The target is a TIGR00725 family protein from Zooshikellaceae.

Target sequence: MIIGVFGSAIGASPLLEQQAELLGQCIAEAGATLITGACQGLPYAAVKGAKKYNGSTIGCTAVTHEQLHESMMGTSVSDYDQLIFIPDDFTHHHQHQVCLKYRNVVAVSRCDAAVFISGRWGSLNEFTIAYDIGKPIGVLTGSGGMTEFLPSLLEAFQKPSNSRLFFNEQPPILIQQLVENHQTNE

Starting minibinder sequence: HRQRLSPKARQVLLDMIAEAEAEGKEKAERFFRLILDHFENGLSLDDIAAEFDEIDLFEIFANNPKQRPYAGYFKRLLNGKADAADFDRLAQ

Backbone model:
Amino acid sequence: MIIGVFGSAIGASPLLEQQAELLGQCIAEAGATLITGACQGLPYAAVKGAKKYNGSTIGCTAVTHEQLHESMMGTSVSDYDQLIFIPDDFTHHHQHQVCLKYRNVVAVSRCDAAVFISGRWGSLNEFTIAYDIGKPIGVLTGSGGMTEFLPSLLEAFQKPSNSRLFFNEQPPILIQQLVENHQTNE
Amino acid sequence: HRQRLSPKARQVLLDMIAEAEAEGKEKAERFFRLILDHFENGLSLDDIAAEFDEIDLFEIFANNPKQRPYAGYFKRLLNGKADAADFDRLAQ
Repeated sequence: MIIGVFGSAIGASPLLEQQAELLGQCIAEAGATLITGACQGLPYAAVKGAKKYNGSTIGCTAVTHEQLHESMMGTSVSDYDQLIFIPDDFTHHHQHQVCLKYRNVVAVSRCDAAVFISGRWGSLNEFTIAYDIGKPIGVLTGSGGMTEFLPSLLEAFQKPSNSRLFFNEQPPILIQQLVENHQTNE
Repeated sequence: HRQRLSPKARQVLLDMIAEAEAEGKEKAERFFRLILDHFENGLSLDDIAAEFDEIDLFEIFANNPKQRPYAGYFKRLLNGKADAADFDRLAQ
């Protein structure tokens, strides 16, 4: 099982970092693989949590080469058991902002479930990808950012759900809900 | 915690500001001026991080090849994972 963790890539938030680290720990303890956008911030805190508990980690980077990853993304190549790059034959590989969005599609599409913690505009993009593709979604309630607006956005647009949504303020419970949902659908 | 930049690292940052200004890159110029203000006057990194997200930083550095080696440093800085000594090492 592959569980994505998506959230704020920029901004110091020690309390939210503790929650993201606990998400990573819970994913590892469940025997699931963590996937992230290989960025700094809350996704990186989740990577640290998973690694502490010997979890497998996948990073989707927004660059084409390993050498560029550390300088551009700000995380180490060694933080991930597997790092997925932008393909050299991607028509838009020279358009760096397009690569960032392509990374979001790849990361979300590889998930069996996606978890959202805080976040801003970039995390909202990842949420809409997950929602439209029909991925099961966990939302860490009380984490602020774009997650505080999701209930009102869903009500306002009333787009039929292609995914099951789980809202919980506690990382262990939220991860358990996603794991149990995945096992039920096997 | 805040530390003062070395003279060489400070000059690298001033060169980034001057280049951004000369090229009319307003977002990049504002970012580097706020970073300078942080190191010299103690402007909060949280205030800078509130104004700039991952997309903004990717745009700033992707469009500035000479500055691209510093992108990861500034992302770590804004997340409280780097300091002035790290910038001094990059500027060497």

All structures here were computed rather than measured, as was every judgment of whether a change helps, harms or maintains binding.

The first step was L78F, in the binder's fifth helix, where Leu78 rested against the target's Ile10. Predicted affinity decreased sharply. The variant could not be placed on the target with confidence, so its contacts were unknown. Phenylalanine is hydrophobic like leucine, but its rigid ring may have been a poor fit beside the target loop that carries Ile10.

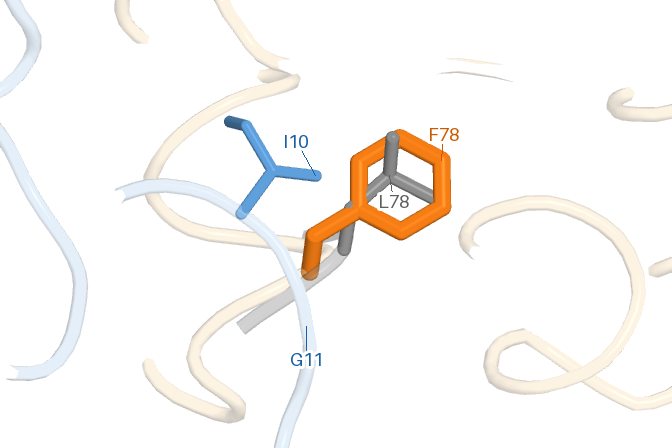
L78F overlaid on the earlier design's pose near target Ile10 and Gly11, with the old side chain gray, the new one orange and target residues blue. Dashes in these pictures mark polar contacts in a single prediction; a bond that most other predictions lack is treated as absent in the text.

The next step was I55D + A71L. Ile55, in the fourth helix, lay against the target's Leu100, and Ala71, in the fifth, touched the target's Met72. The pair was predicted to strengthen binding and became the parent sequence, carrying both replacements forward. Asp55 still touched Leu100 and added a salt bridge to the target's Lys101, while Leu71 stayed on Met72. Nearby, binder Phe58 traded target Met72 for Met73, binder Lys75 also reached Met73, and binder Glu59 lost a hydrogen bond to target Gln97. The new charge pairing and a larger hydrophobic side chain against methionine were both plausible benefits, but neither replacement was tested alone.

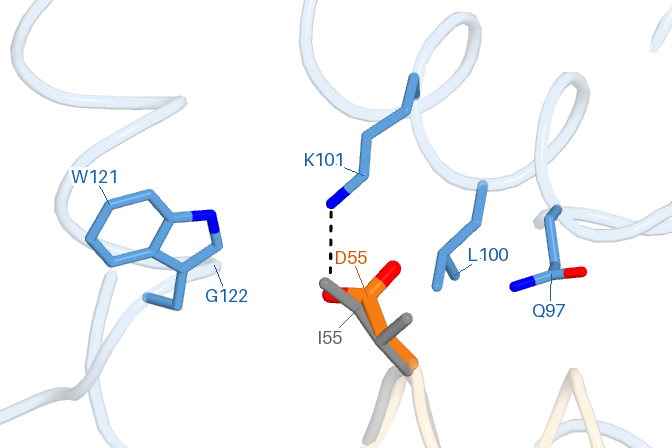
I55D with target Gln97, Leu100, Lys101 and Trp121.

G72N followed, at a fifth-helix glycine whose backbone formed a hydrogen bond with that of the target's Ser71. The change was computed to be unfavorable. Asn72 made hydrogen bonds to the backbone of target Glu70, Ser71 and Gly74, and a few contacts appeared elsewhere. However, binder Phe58 lost touch with target Ala62 and His96, and the binder's own Ala62 lost a backbone hydrogen bond to His96. Making room for a side chain where the two backbones met may have shifted the neighboring helix.

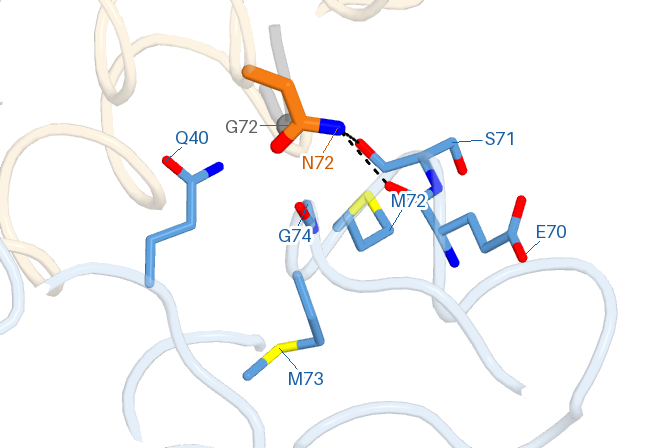
G72N beside the target stretch from Glu70 to Gly74, along with Gln40.

E51M altered the third helix, where Glu51 only grazed the target's Arg120. Predicted affinity was much lower. Met51 found no stable partner, and the backbone hydrogen bond from binder Ala50 to Arg120 disappeared, among other shifts. A negative charge can attract arginine without close contact, so the glutamate may have helped hold this edge of the interface.

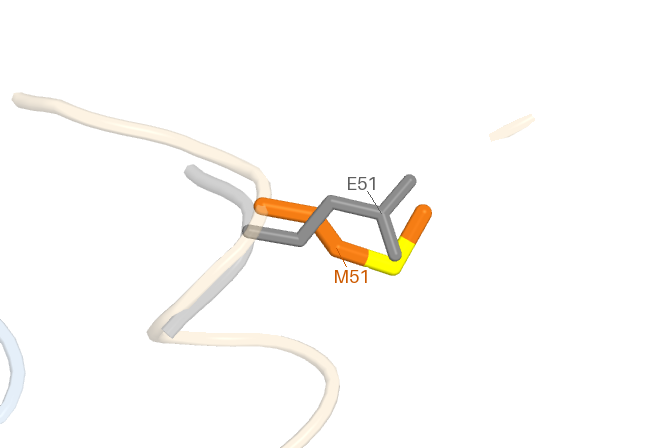
E51M, with no target residue near enough to be drawn.

F52Y + D53T changed the loop after that helix. Phe52 used its backbone to hydrogen-bond with the target's Arg120, and Asp53 lay at the fringe of target Ile10, Arg120 and Trp121. Together the replacements were predicted to diminish binding greatly. No reliable bound arrangement emerged. The added hydroxyl could have disturbed the loop, or the lost charge could have reduced attraction to Arg120; the two effects could not be separated.

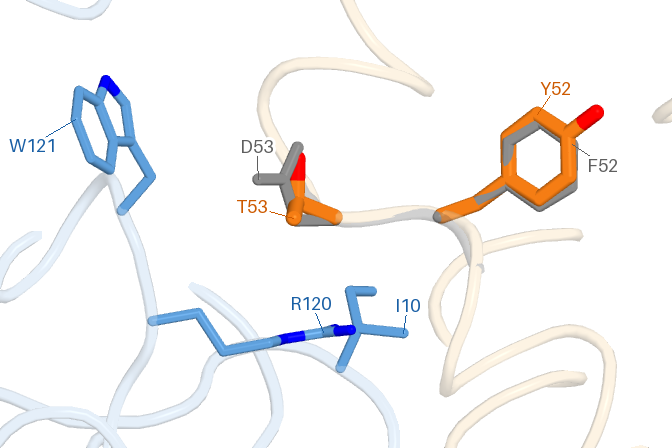
F52Y + D53T superimposed on the earlier design's pose, with target Ile10, Arg120 and Trp121.

L57F + E59Y put two aromatic rings on the fourth helix, where Leu57 met the target's Ile10 and Glu59 leaned on the target's Gln97. This step was computed to be strongly unfavorable. Each new residue kept its predecessor's partner, and the only loss was between binder Lys75 and target Met73. The contacts did little to explain so large an effect, though crowding by either ring was possible.

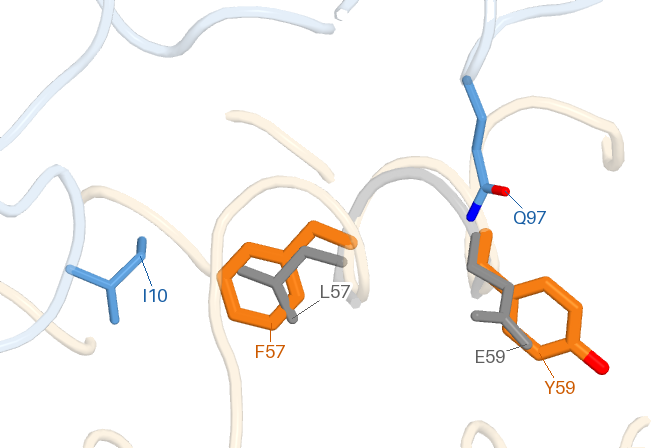
L57F + E59Y with target Ile10 and Gln97.

In D53R + F58V, one replacement reversed the loop charge near the target's Arg120. The other shrank Phe58, which sat among the target's Ala62, Met73, His96 and Leu100. Predicted affinity decreased steeply, and the variant's position on the target was uncertain. Arg53 might have repelled Arg120, and valine was probably too small to fill the space left by the ring. Either could have been enough.

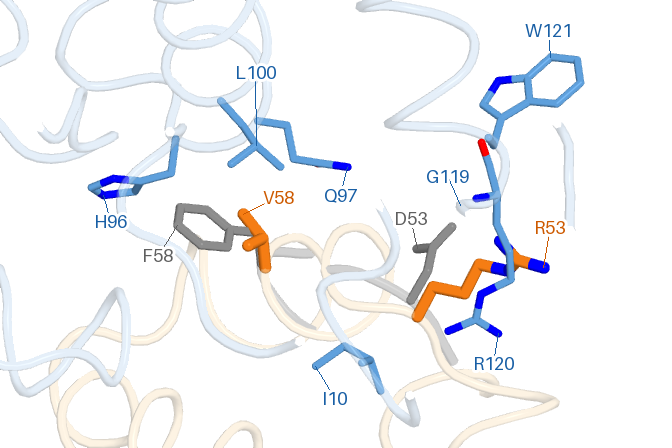
D53R + F58V laid over the earlier design's pose, with target residues including Ile10, His96, Leu100 and Arg120.

N63D introduced a charge in the loop after the fourth helix, where Asn63 brushed the target's His94 and His96. Predicted affinity was essentially unchanged, and the parent sequence was retained. Asp63 made no lasting contact with the target, suggesting that this position was too peripheral for the charge to matter.

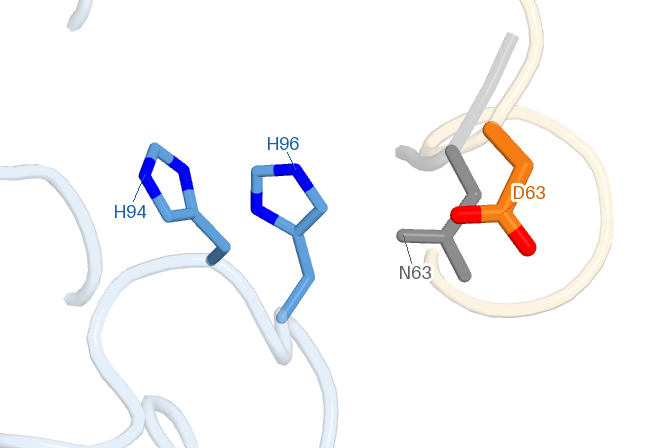
N63D near target His94 and His96.

G72Q + N79G changed two sites on the fifth helix. Gly72 made its backbone bond with the target's Ser71, while Asn79 hydrogen-bonded to the backbone of target Ala9 and Gly11 and touched Ile10. The combination was predicted to weaken binding severely. Gln72 bonded to target Gln40 and the Ser71 backbone, but Gly79 was left with only glancing contacts. Farther away, binder Glu54 lost target Leu100 and its salt bridge to Arg103, and binder Phe52 lost its bond to target Arg120. Both added bulk at binder position 72 and removal of the asparagine's amide may have unseated the binder.

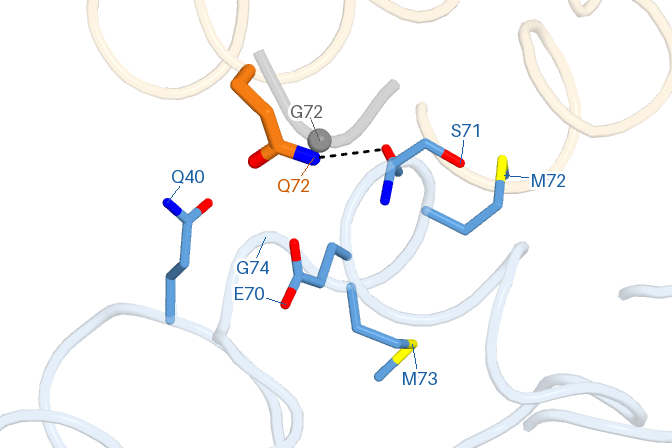
G72Q with target Gln40 and the segment from Glu70 to Gly74.

L78F was then applied to the parent sequence containing Asp55 and Leu71, in which Leu78 still contacted the target's Ile10. Predicted affinity was far lower. This time the complex could be modelled: Phe78 touched Ile10, but binder Lys75 no longer did. The ring apparently took space at a neighbor's expense, consistent with a site better sized for leucine.

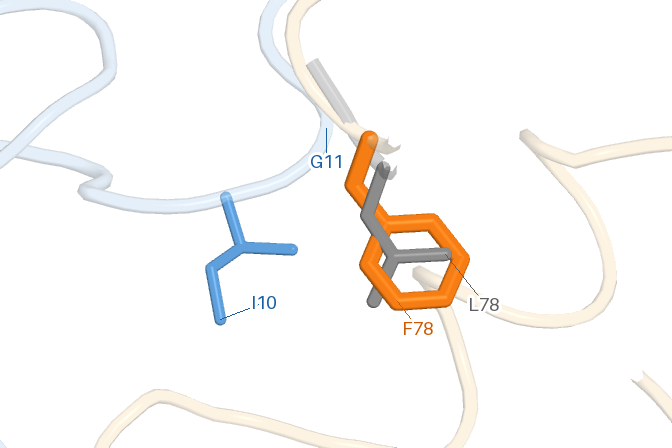
L78F next to target Ile10 and Gly11.

L57Y + K75E involved two more neighbors of the target's Ile10. Leu57 touched that residue, and Lys75, in the fifth helix, lay along target Ile10, Gln40 and Met73 while hydrogen-bonding to the Met72 backbone. A large decrease in affinity was predicted, with no dependable placement of the binder. Tyrosine may have crowded Ile10. Glutamate, meanwhile, could not donate a hydrogen bond as lysine did, and put a negative charge against a largely nonpolar patch. Neither could be singled out.

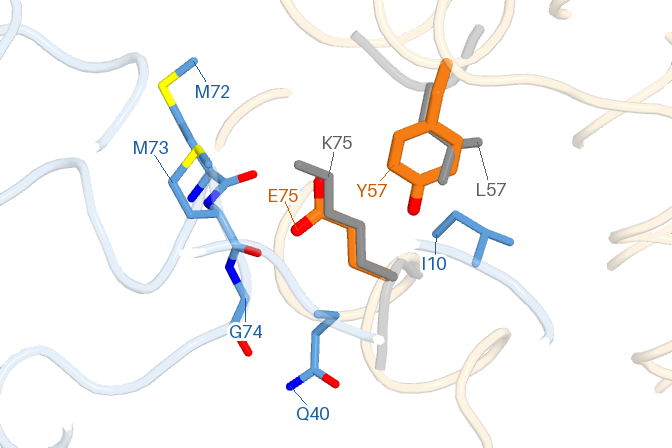
L57Y + K75E overlaid on the earlier design's pose, with target Ile10, Gln40, Met72 and Met73.

E59Q + Y70F made two conservative replacements. Glu59 rested on the target's Gln97, and Tyr70, in the fifth helix, skimmed the target's Ser71. The pair was predicted to preserve binding at about the same level and was not carried forward. Gln59 and Phe70 kept those same contacts. Unless opposing effects cancelled, neither the glutamate's charge nor the tyrosine's hydroxyl contributed much.

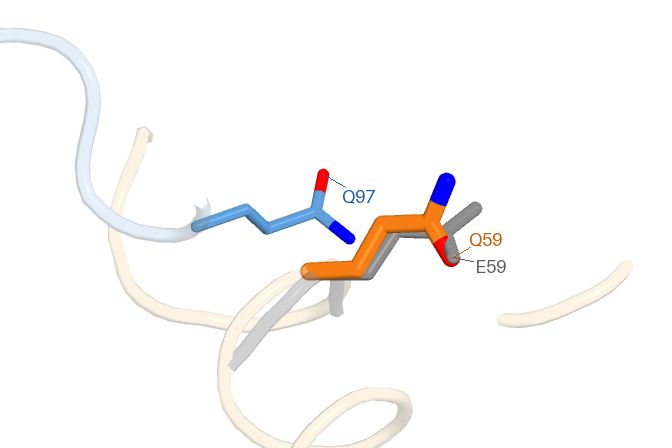
E59Q beside target Gln97.

E54Y replaced a fourth-helix glutamate that lay against the target's Ala9 and Leu100 and formed a salt bridge with its Arg103. The replacement was computed to be highly unfavorable, and no trustworthy complex was obtained. Glutamate offered both a short nonpolar stem and a charged tip, whereas tyrosine was bulkier and neutral. Losing the salt bridge while crowding the site was a likely explanation.

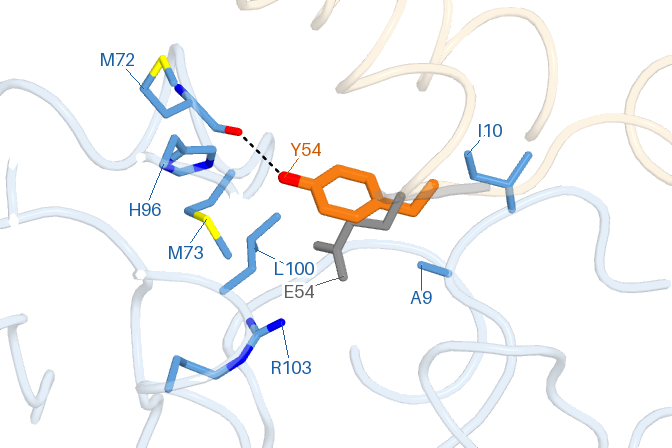
E54Y among target residues including Ala9, Ile10, Leu100 and Arg103.

F58Y + N79T added a hydroxyl to the ring lodged among the target's Ala62, Met73, His96 and Leu100, and shortened the side chain that bonded to the target backbone at Ala9 and Gly11. Predicted affinity decreased substantially. The binding geometry was too uncertain to interpret. A hydroxyl can be costly in a mostly hydrophobic pocket, and threonine may have been unable to reproduce the asparagine's bonds, but the pairing left the cause open.

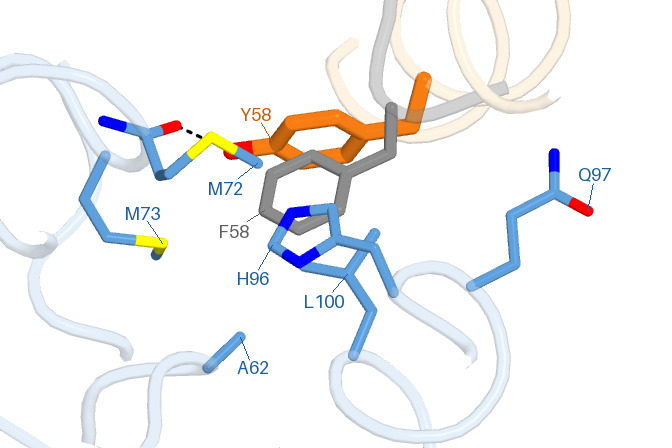
F58Y with target Ala62, Met72, Met73, His96, Gln97 and Leu100.

E51T returned to the glutamate on the outskirts of the target's Arg120, this time with a small polar side chain. It was predicted to diminish binding. Thr51 remained in faint contact with Arg120, so the contacts did not explain the decline. Loss of the negative charge, which this replacement shared with E51M, was a possible cause.

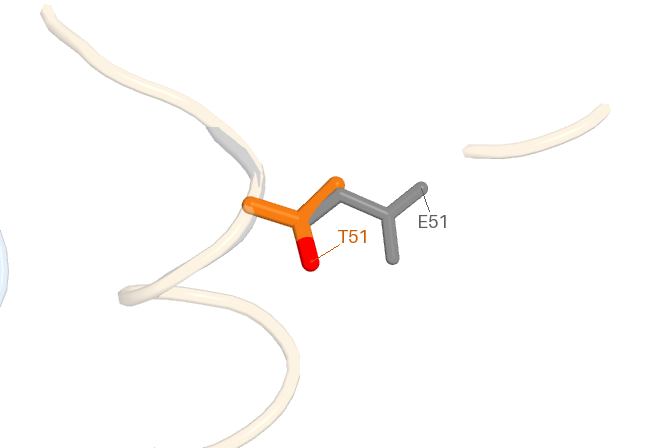
E51T, with no target residue within drawing range.

E51A trimmed the same glutamate, with its marginal approach to target Arg120, to a methyl group. Predicted affinity was lower. Ala51 likewise stayed at the edge of Arg120. Because alanine generally suits helices, a poorer helix seemed an unlikely common cause. Methionine, threonine and alanine differed in size and shape but were all neutral, which pointed toward a role for the charge.

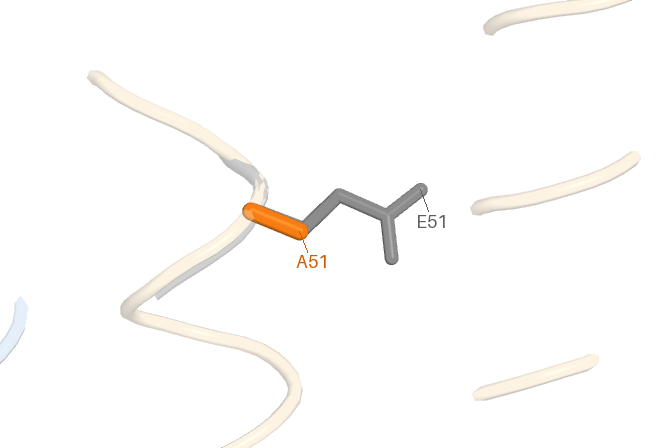
E51A, shown without target residues because none lies close enough.

Y70Q removed the aromatic ring from Tyr70, which had only a light contact with the target's Ser71. The step was predicted to weaken binding. Gln70 kept that contact, and binder Arg68 even gained packing and a hydrogen bond with target His96, so the interface offered no clear explanation. Since phenylalanine had been tolerated alongside E59Q, the ring may have supported the binder's own structure.

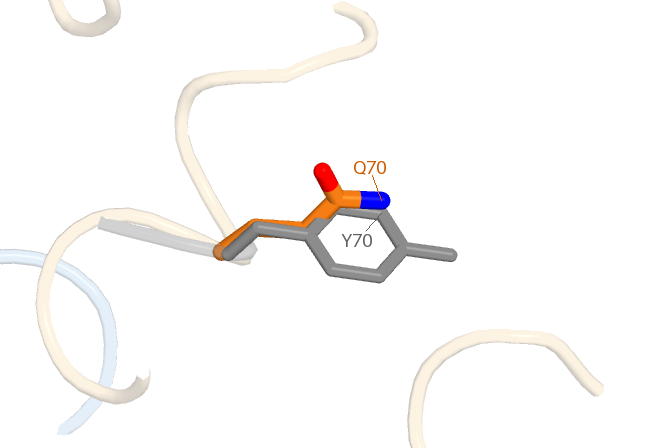
Y70Q, with no target residue close enough to appear.

K75F placed an aromatic ring where Lys75 ran along the target's Ile10, Gln40 and Met73 and bonded to the Met72 backbone. Predicted affinity increased, and this variant became the parent sequence. Phe75 contacted Ile10 and Gln40, giving up the hydrogen bond and the Met73 contact. The lysine may have served largely through its hydrocarbon stem, and a ring could cover that surface without the cost of stripping water from a charge.

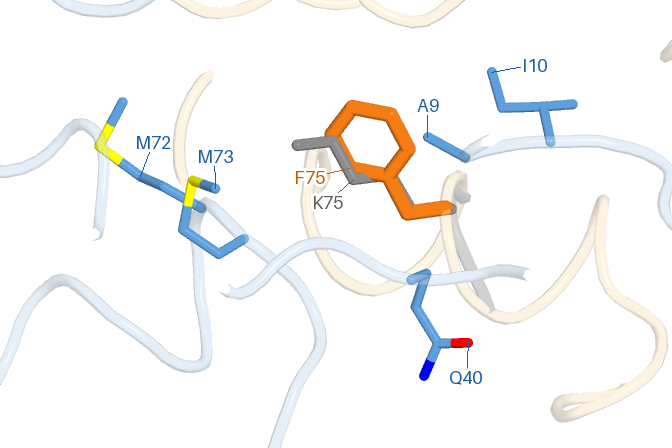
K75F with target Ala9, Ile10, Gln40, Met72 and Met73.

The best design overall thus carried I55D + A71L + K75F. Its interface was modelled with confidence, and its predicted affinity was much higher than that of the starting minibinder.

Final sequence: HRQRLSPKARQVLLDMIAEAEAEGKEKAERFFRLILDHFENGLSLDDIAAEFDEDDLFEIFANNPKQRPYLGYFFRLLNGKADAADFDRLAQ

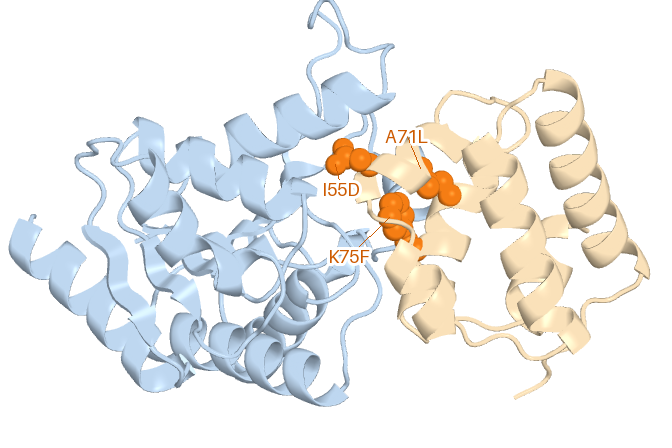
The final complex, with the target pale blue, the binder pale orange and the side chains that differ from the start as orange spheres.

Taken together, the predictions favored carefully sized hydrophobic side chains around the target's Ile10: leucine at binder positions 57 and 78, and phenylalanine at 75. A ring at 78 was disfavored, as were both combinations with a ring at 57. Binder Phe58 filled the pocket formed by target Ala62, Met73, His96 and Leu100, and binder Leu71 covered target Met72, although neither position was varied alone.

Facing the target's basic residues, the predictions favored acidic side chains on the binder: Glu54 for Arg103, Glu51 near Arg120, and Asp55, introduced together with Leu71, for Lys101. The favored designs also kept backbone bonds from binder Ala49, Ala50 and Phe52 to target Arg120, a glycine at binder position 72 against target Ser71, and the amide of binder Asn79 against the target backbone at Ala9 and Gly11. Binder positions 59, 63 and 70 appeared to tolerate conservative changes. The computed results argued chiefly against removing the charge at binder position 51 or 54, adding a side chain at 72, enlarging 78 and giving up the ring at 70.